The target is a DUF7344 domain-containing protein from Halegenticoccus, possibly a single domain of it.

Target sequence: MAAENSELSGRDEVNDVSELLSNPRRQYVVEALDASDGDSVELAALVDDVRELEAADSGGVTDDRTAVALELHHVHLPKLADIGVATYDADRKRVTPDRTRVADLLRAAKEAYRLLSSDA

Starting nanobody, numbered sequentially along the chain: EVQLQASGGGFVQPGGSLRLSCAASGSTSSIQFIGWFRQAPGKEREFVSAIRLSSSSSSYYADSVKGRFTISRDNSKNTVYLQMNSLRAEDTATYYCAPLYWSDDGDFYDYWGQGTQVTVSS

Nothing here has been measured in an assay: every structure and every effect on binding is a model's prediction.

The first round makes two swaps in the nanobody's CDR3, Trp102Leu and Gly106Lys, and the variant is predicted to bind far more weakly. Trp102 had spread its ring across the target's Ala44, Val47, Arg65, Thr66 and Ala69, while Gly106 only grazed the target's Lys93. The variant cannot be placed reliably, so its contacts are unknown. Leucine may leave that broad patch uncovered, and lysine may bring an unwelcome positive charge near it. The starting design remains the parent sequence, the best so far and the base for the next swaps.

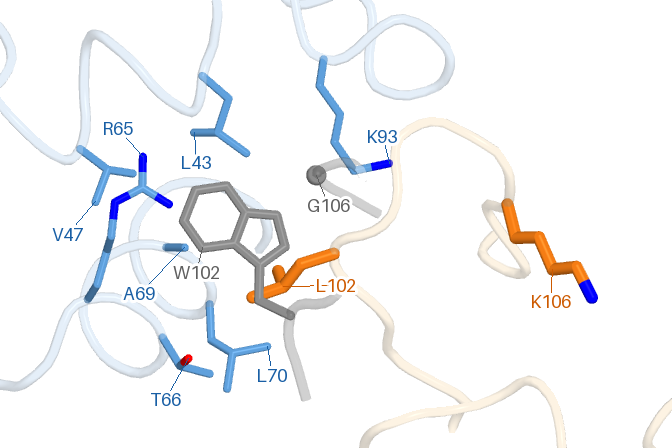
Trp102Leu and Gly106Lys, with old side chains in gray, new ones in orange, and target residues including Val47, Arg65 and Lys93 in blue. Only one of the repeated predictions is pictured each time, with dashes for its possible hydrogen bonds; the text counts only contacts that most of the models share.

Round two tries Gln32Leu and Phe33Ile in CDR1, and ranks far worse. Gln32 had touched the target's Thr66, and Phe33 had rested against Thr66, Ala67 and Leu70. Again no dependable binding mode emerges. A branched isoleucine may be a poor substitute for a flat ring on this helix, though either swap could be responsible.

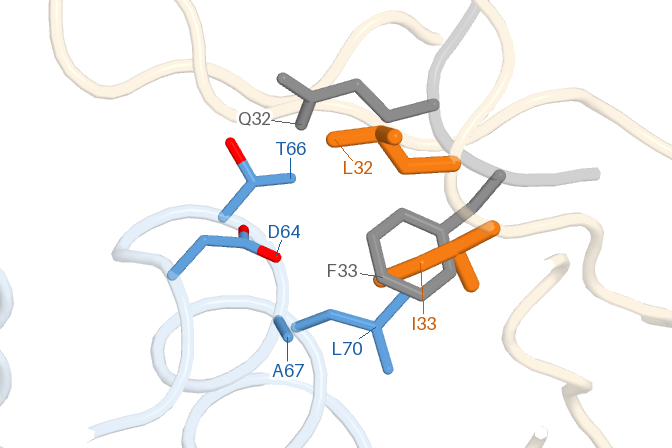
Gln32Leu and Phe33Ile beside the target's Asp64, Thr66, Ala67 and Leu70.

Round three pairs Trp102Ile with Gly106Leu in CDR3, a combination computed to be favorable. Ile102 sits against the target's Thr66 and Leu70, and Leu106 takes over most of the tryptophan's old territory: Ala44, Val47, Arg65 and Ala69. The nanobody's Asp104 gains a backbone hydrogen bond to Arg65 and its Phe108 reaches the target's Lys93, while its Leu100 largely lets go of Leu70. Two aliphatic side chains seem to fit this surface better than one large ring, and both enter the parent sequence.

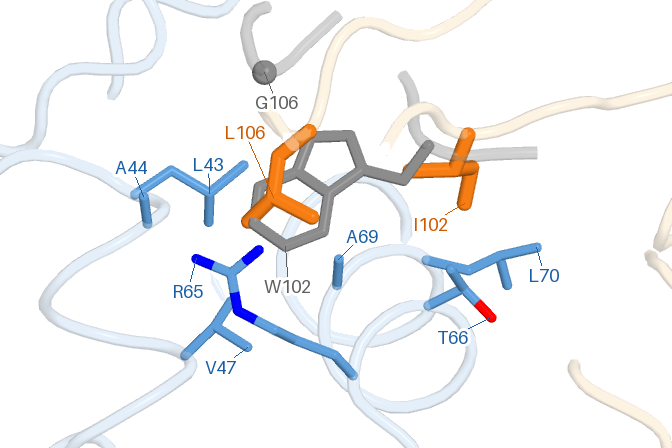
Trp102Ile and Gly106Leu with the target's Ala44, Val47, Arg65, Thr66, Ala69 and Leu70.

Next come Ala50Tyr in CDR2 and Asp104Trp in CDR3. The result is expected to be a much weaker binder, with no trustworthy placement on the target. Ala50 had lain against the target's Leu70, and Asp104 had supplied the backbone hydrogen bond to Arg65. Both replacements are far bulkier, so crowding or a distorted loop is a plausible cause.

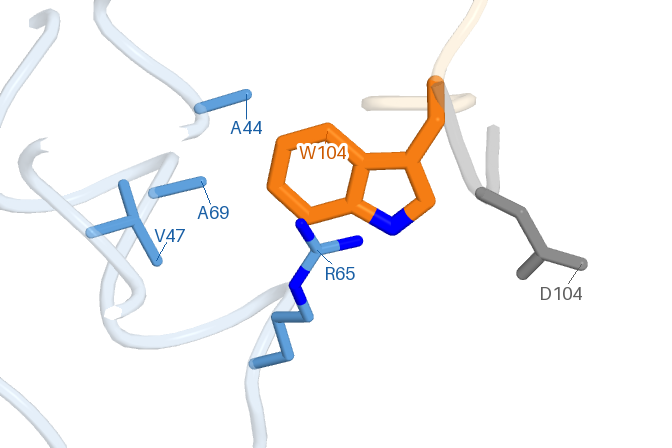
Asp104Trp near the target's Ala44, Val47, Arg65 and Ala69.

Round five returns to CDR1 with Gln32Leu and Phe33Tyr, and is predicted to bind far worse. The model cannot settle on a complex, so the fate of the contacts with the target's Thr66, Ala67 and Leu70 is unknown. Tyrosine keeps the ring but adds a hydroxyl that may lack room or a partner. Gln32Leu was also present in round two, however, and could explain both results.

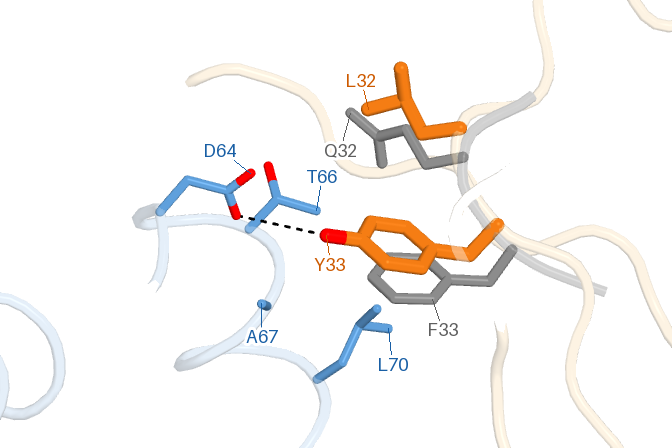
Gln32Leu and Phe33Tyr alongside the target's Asp64, Thr66, Ala67 and Leu70.

With Gln32Tyr in CDR1 and Ala50Leu in CDR2, round six ranks worse. Tyr32 hydrogen bonds to the target's Asp64 and touches Thr66, Ala67 and Leu70, while Leu50 meets His74 and Val75 instead of Leu70. But the whole nanobody shifts. Its Phe33 loses Thr66, and its framework residues Phe37 and Phe47 lose His74. Its Tyr60 gains a hydrogen bond to the target's Glu71, and its Arg52 forms a salt bridge with the target's Asp63 while approaching the like-charged Arg25. The new contacts apparently do not repay the disturbance to the old ones.

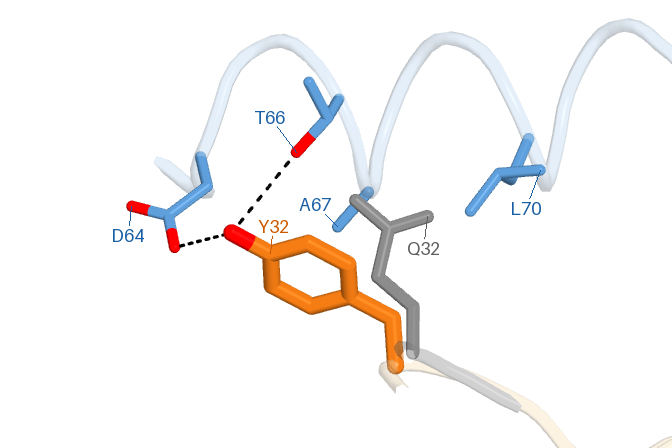
Gln32Tyr with the target's Asp64, Thr66, Ala67 and Leu70, the old binder laid onto the new pose.

Round seven combines Phe33Val in CDR1 with Ile102Leu in CDR3 and is computed to be strongly unfavorable. Both original residues had touched the target's Thr66 and Leu70, and the variant has no reliable pose. Shrinking one side chain while moving the branch point of the other may loosen the fit around that shared spot.

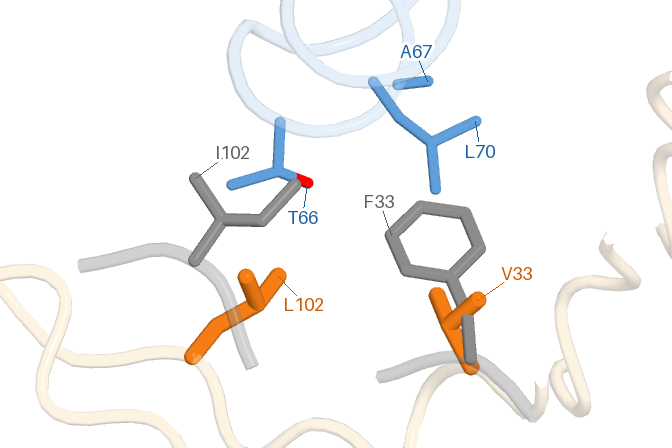
Phe33Val and Ile102Leu with the target's Thr66, Ala67 and Leu70, the variant laid onto the earlier design's pose.

In round eight, the CDR3 swaps Leu100Phe and Asp107Val give a variant predicted to bind much more weakly. Leu100 had only brushed the target's Leu70, and Asp107 had formed a salt bridge with Lys93. Valine cannot make that bridge, and phenylalanine may be too large for its place, but the predicted complex is too uncertain to tell which matters.

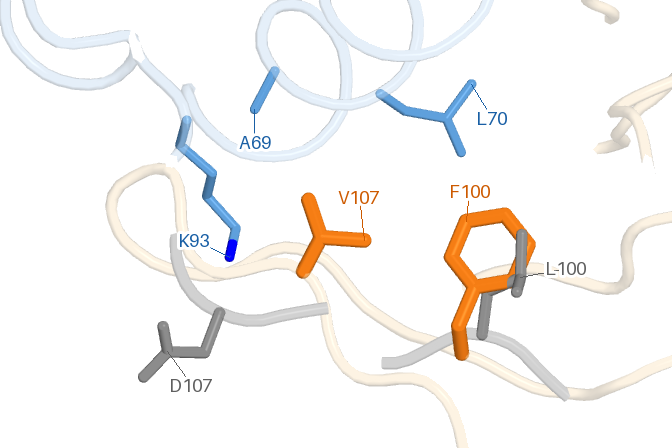
Leu100Phe and Asp107Val with the target's Ala69, Leu70 and Lys93, the variant laid onto the earlier design's pose.

Round nine brings Ser55Gly in CDR2 and Leu100Ile in CDR3, and the design is predicted to bind more tightly. Position 55 has no lasting contact with the target before or after. Ile100, though, rests properly against the target's Leu70, which leucine had only brushed. Branching closer to the backbone may improve the fit, although an effect of glycine on its own loop cannot be excluded. Both swaps are carried forward.

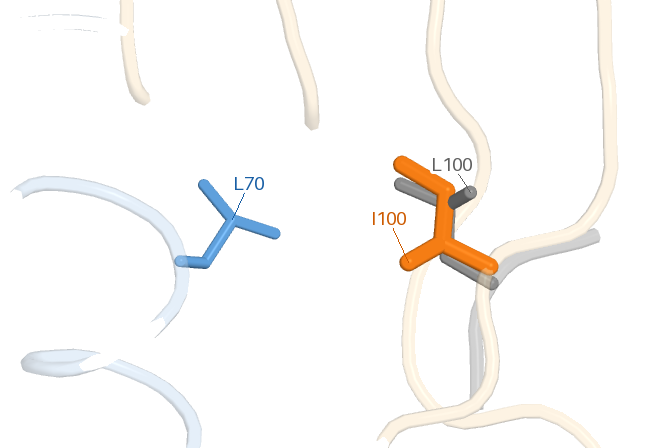
Leu100Ile next to the target's Leu70.

Leu53Ser in CDR2 and Ile102Tyr in CDR3 make up round ten, which ranks far worse. Position 53 stays off the target. Tyr102 keeps the target's Thr66 but trades Leu70 for Ala69. Nearby, the nanobody's Asp104 loses its hydrogen bond to Arg65 and its Leu106 loses Val47, suggesting that the ring displaces the loop. New hydrogen bonds, from the nanobody's Gln32 to Thr66 and from its Tyr60 to the target's Asp63, evidently do not compensate.

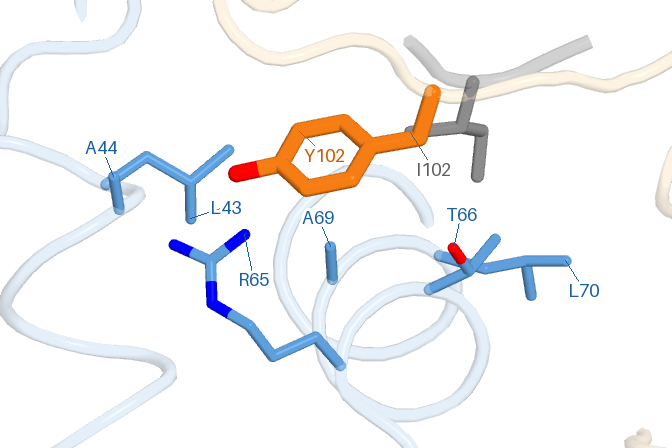
Ile102Tyr among the target's Leu43, Ala44, Arg65, Thr66, Ala69 and Leu70.

Round eleven makes two conservative CDR3 swaps, Ile100Val and Leu106Ile, and is expected to be a far weaker binder. Ile100 had touched the target's Leu70, and Leu106 had covered Ala44, Val47, Arg65 and Ala69; the variant finds no convincing position. Both new side chains are still hydrophobic, so reach and shape probably matter at one or both sites.

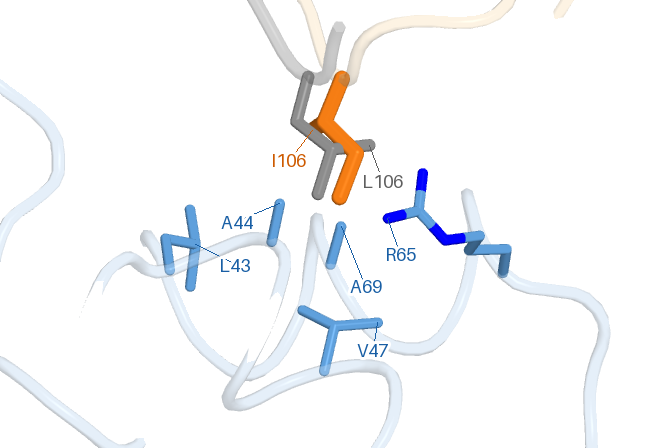
Leu106Ile with the target's Leu43, Ala44, Val47, Arg65 and Ala69.

Round twelve puts Phe33Ile in CDR1 together with Ile102Tyr in CDR3, and the pair is computed to be highly unfavorable. Ile33 keeps the target's Thr66 and Leu70 but misses Ala67. Tyr102 again leaves Leu70, this time lying against Arg65, Thr66 and Ala69. The nanobody's Asp104 loses its hydrogen bond, Leu106 slips off Ala44, and Phe37 loses His74. The echo of round ten suggests that tyrosine unsettles this arrangement of CDR3, though it is never tried alone.

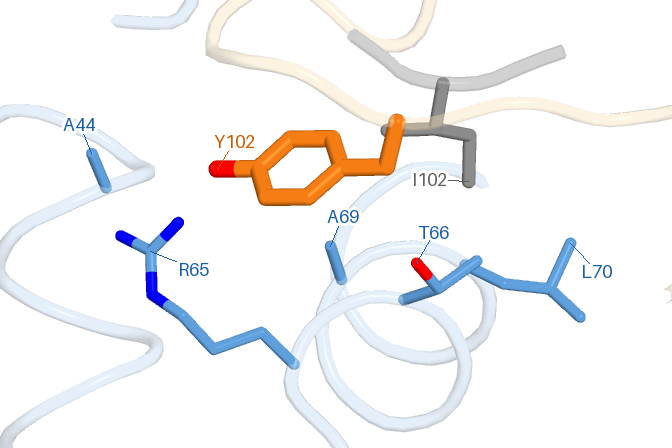
Ile102Tyr against the target's Ala44, Arg65, Thr66, Ala69 and Leu70.

In round thirteen, Ile100Gln and Leu106Phe in CDR3 leave predicted binding about the same. Gln100 still touches the target's Leu70 and adds a hydrogen bond to His74. Phe106 keeps all of leucine's partners and also reaches Leu43. Among smaller rearrangements, the nanobody's Asp104 loses its hydrogen bond to Arg65. Gains and losses may cancel, and the parent sequence stays, but the patch evidently has room for a ring at 106.

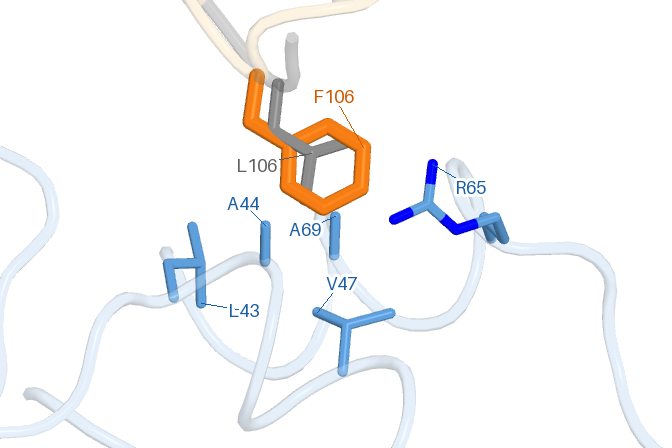
Leu106Phe with the target's Leu43, Ala44, Val47, Arg65 and Ala69.

Round fourteen introduces Phe33Asp in CDR1 and Leu106Pro in CDR3. It is predicted to bind far worse and yields no credible complex. Aspartate puts a charge where a ring had covered the target's Thr66, Ala67 and Leu70. Proline constrains the backbone and lacks leucine's reach toward Ala44 and Val47. Either could be enough.

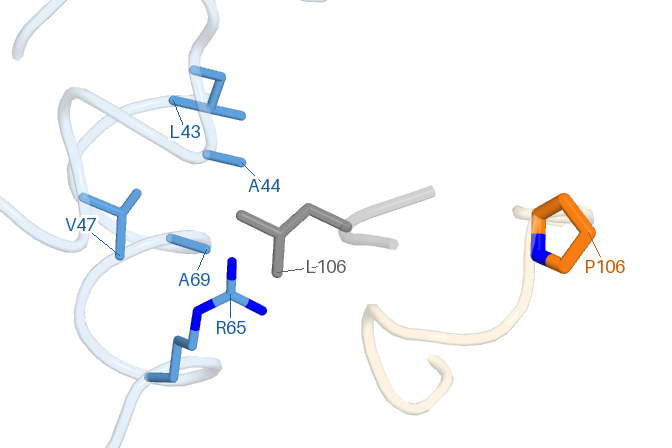
Leu106Pro with the target's Leu43, Ala44, Val47, Arg65 and Ala69, the variant laid onto the earlier design's pose.

Ser29Asp in CDR1 and Asp110Ile in CDR3 follow in round fifteen, and the design is expected to be a stronger binder. Neither original residue had a steady contact with the target. Asp29 still has none, and Ile110 only skims the target's His74, so the contacts do little to explain the gain. Removing a charge at the interface's edge may help. Both swaps join the parent sequence.

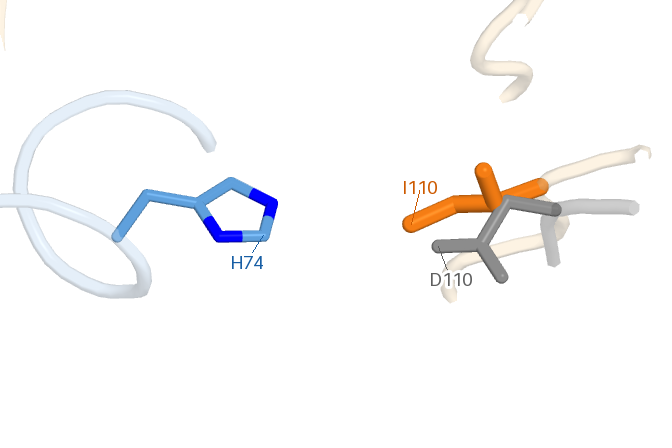
Asp110Ile beside the target's His74.

Round sixteen tests Ser30Gly and Gln32Asp in CDR1, and ranks about level with the parent sequence, which is kept. Position 30 remains out of contact, and Asp32 gives up glutamine's by now faint touch on the target's Thr66. The nanobody's Tyr60 gains a hydrogen bond to the target's Asp63, and its Asp107 regains a salt bridge with Lys93 that had lapsed. Gln32 appears to contribute little at this stage.

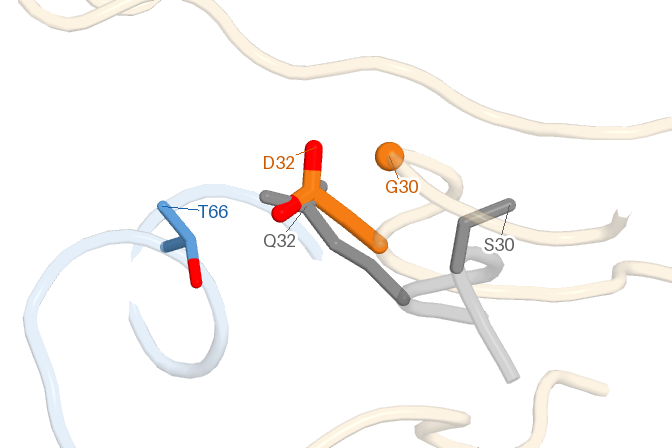
Ser30Gly and Gln32Asp with the target's Thr66.

With Leu106His and Phe108Asp in CDR3, round seventeen is predicted to bind far more weakly. Leu106 had covered the target's Ala44, Val47, Arg65 and Ala69, and Phe108 had lain against Ala69, Leu70, His73 and Lys93. Neither replacement holds a steady contact, the nanobody shifts, and its Asp104 loses the hydrogen bond to Arg65. Polar side chains probably gain too little on this largely nonpolar surface to make up for shedding water.

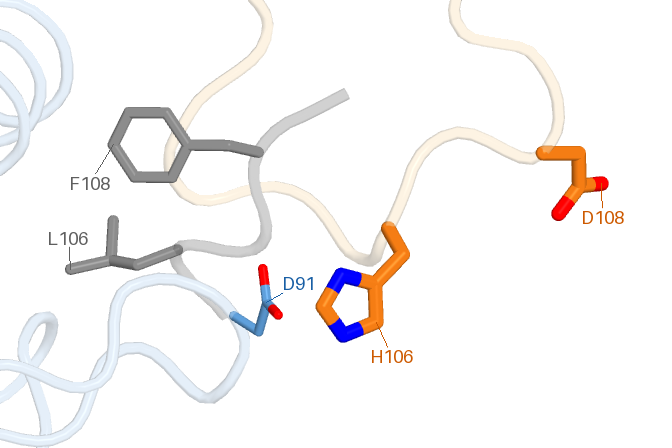
Leu106His and Phe108Asp with the target's Asp91, the old binder laid onto the new pose.

Round eighteen pairs Gln32Asp in CDR1 with Leu53Gly in CDR2, and is computed to be roughly neutral. Asp32 again drops the faint contact with the target's Thr66, and position 53 stays clear of the target. The nanobody's Asp63 and Asp107 gain salt bridges with the target's Lys79 and Lys93, while its Ala50 loses Leu70. The swaps are not kept, but the apparent tolerance at 53 points to Tyr102 as the likelier problem in round ten.

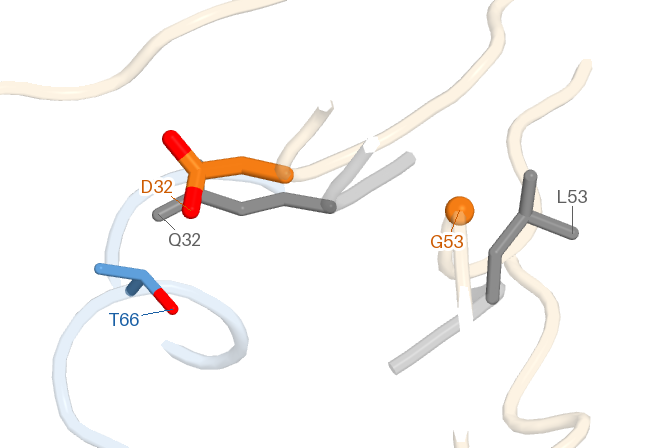
Gln32Asp and Leu53Gly with the target's Thr66.

The best design overall is the one from round fifteen, carrying Ser29Asp, Ser55Gly, Leu100Ile, Trp102Ile, Gly106Leu and Asp110Ile. It ranks far better than the starting nanobody, and its interface is predicted with confidence.

Final sequence: EVQLQASGGGFVQPGGSLRLSCAASGSTDSIQFIGWFRQAPGKEREFVSAIRLSGSSSSYYADSVKGRFTISRDNSKNTVYLQMNSLRAEDTATYYCAPIYISDDLDFYIYWGQGTQVTVSS

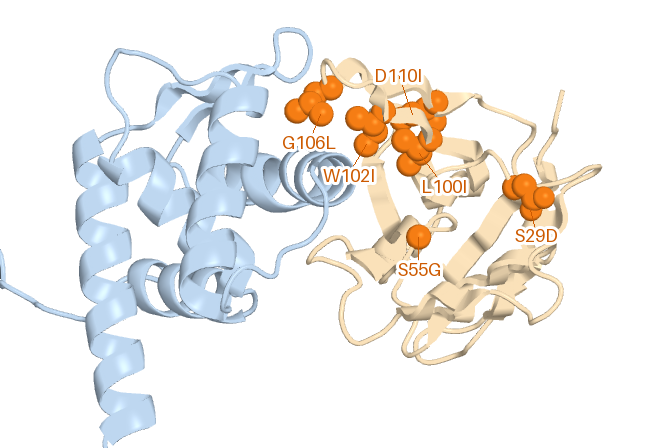
The whole final complex, with the target in pale blue, the nanobody in pale orange and the side chains that differ from the start as orange spheres.

The predictions favor well-fitted hydrophobic cover of the target's helix from Arg65 to Val75. Leu70 is the hub, met by the nanobody's Phe33, Ala50, Tyr60, Ile102 and Phe108, while the framework's Phe37 and Phe47 hold His74. The neighboring patch around the target's Ala44, Val47 and Ala69 favors a nonpolar side chain with good reach at nanobody position 106: leucine, or possibly phenylalanine. Isoleucine is the best-supported choice at 102. It also does well at 100, though that contact is not steady in the final complex and glutamine is tolerated there alongside Phe106.

Polar contacts complete the interface. The nanobody's Arg52 pairs with the target's Asp64, its Asp63 pairs with Arg26 despite the like-charged Glu19 nearby, and its Asp104 makes a backbone hydrogen bond to Arg65. Extra hydrogen bonds and salt bridges do not reliably improve predicted binding.

Because the swaps all come in pairs, the cautions are inferences. The predictions favor keeping Phe33 and Phe108, keeping position 50 small, and avoiding tyrosine or leucine at 102 and polar residues, proline or isoleucine at 106. Above all, they disfavor changes that add contacts at the cost of moving the nanobody out of its existing fit.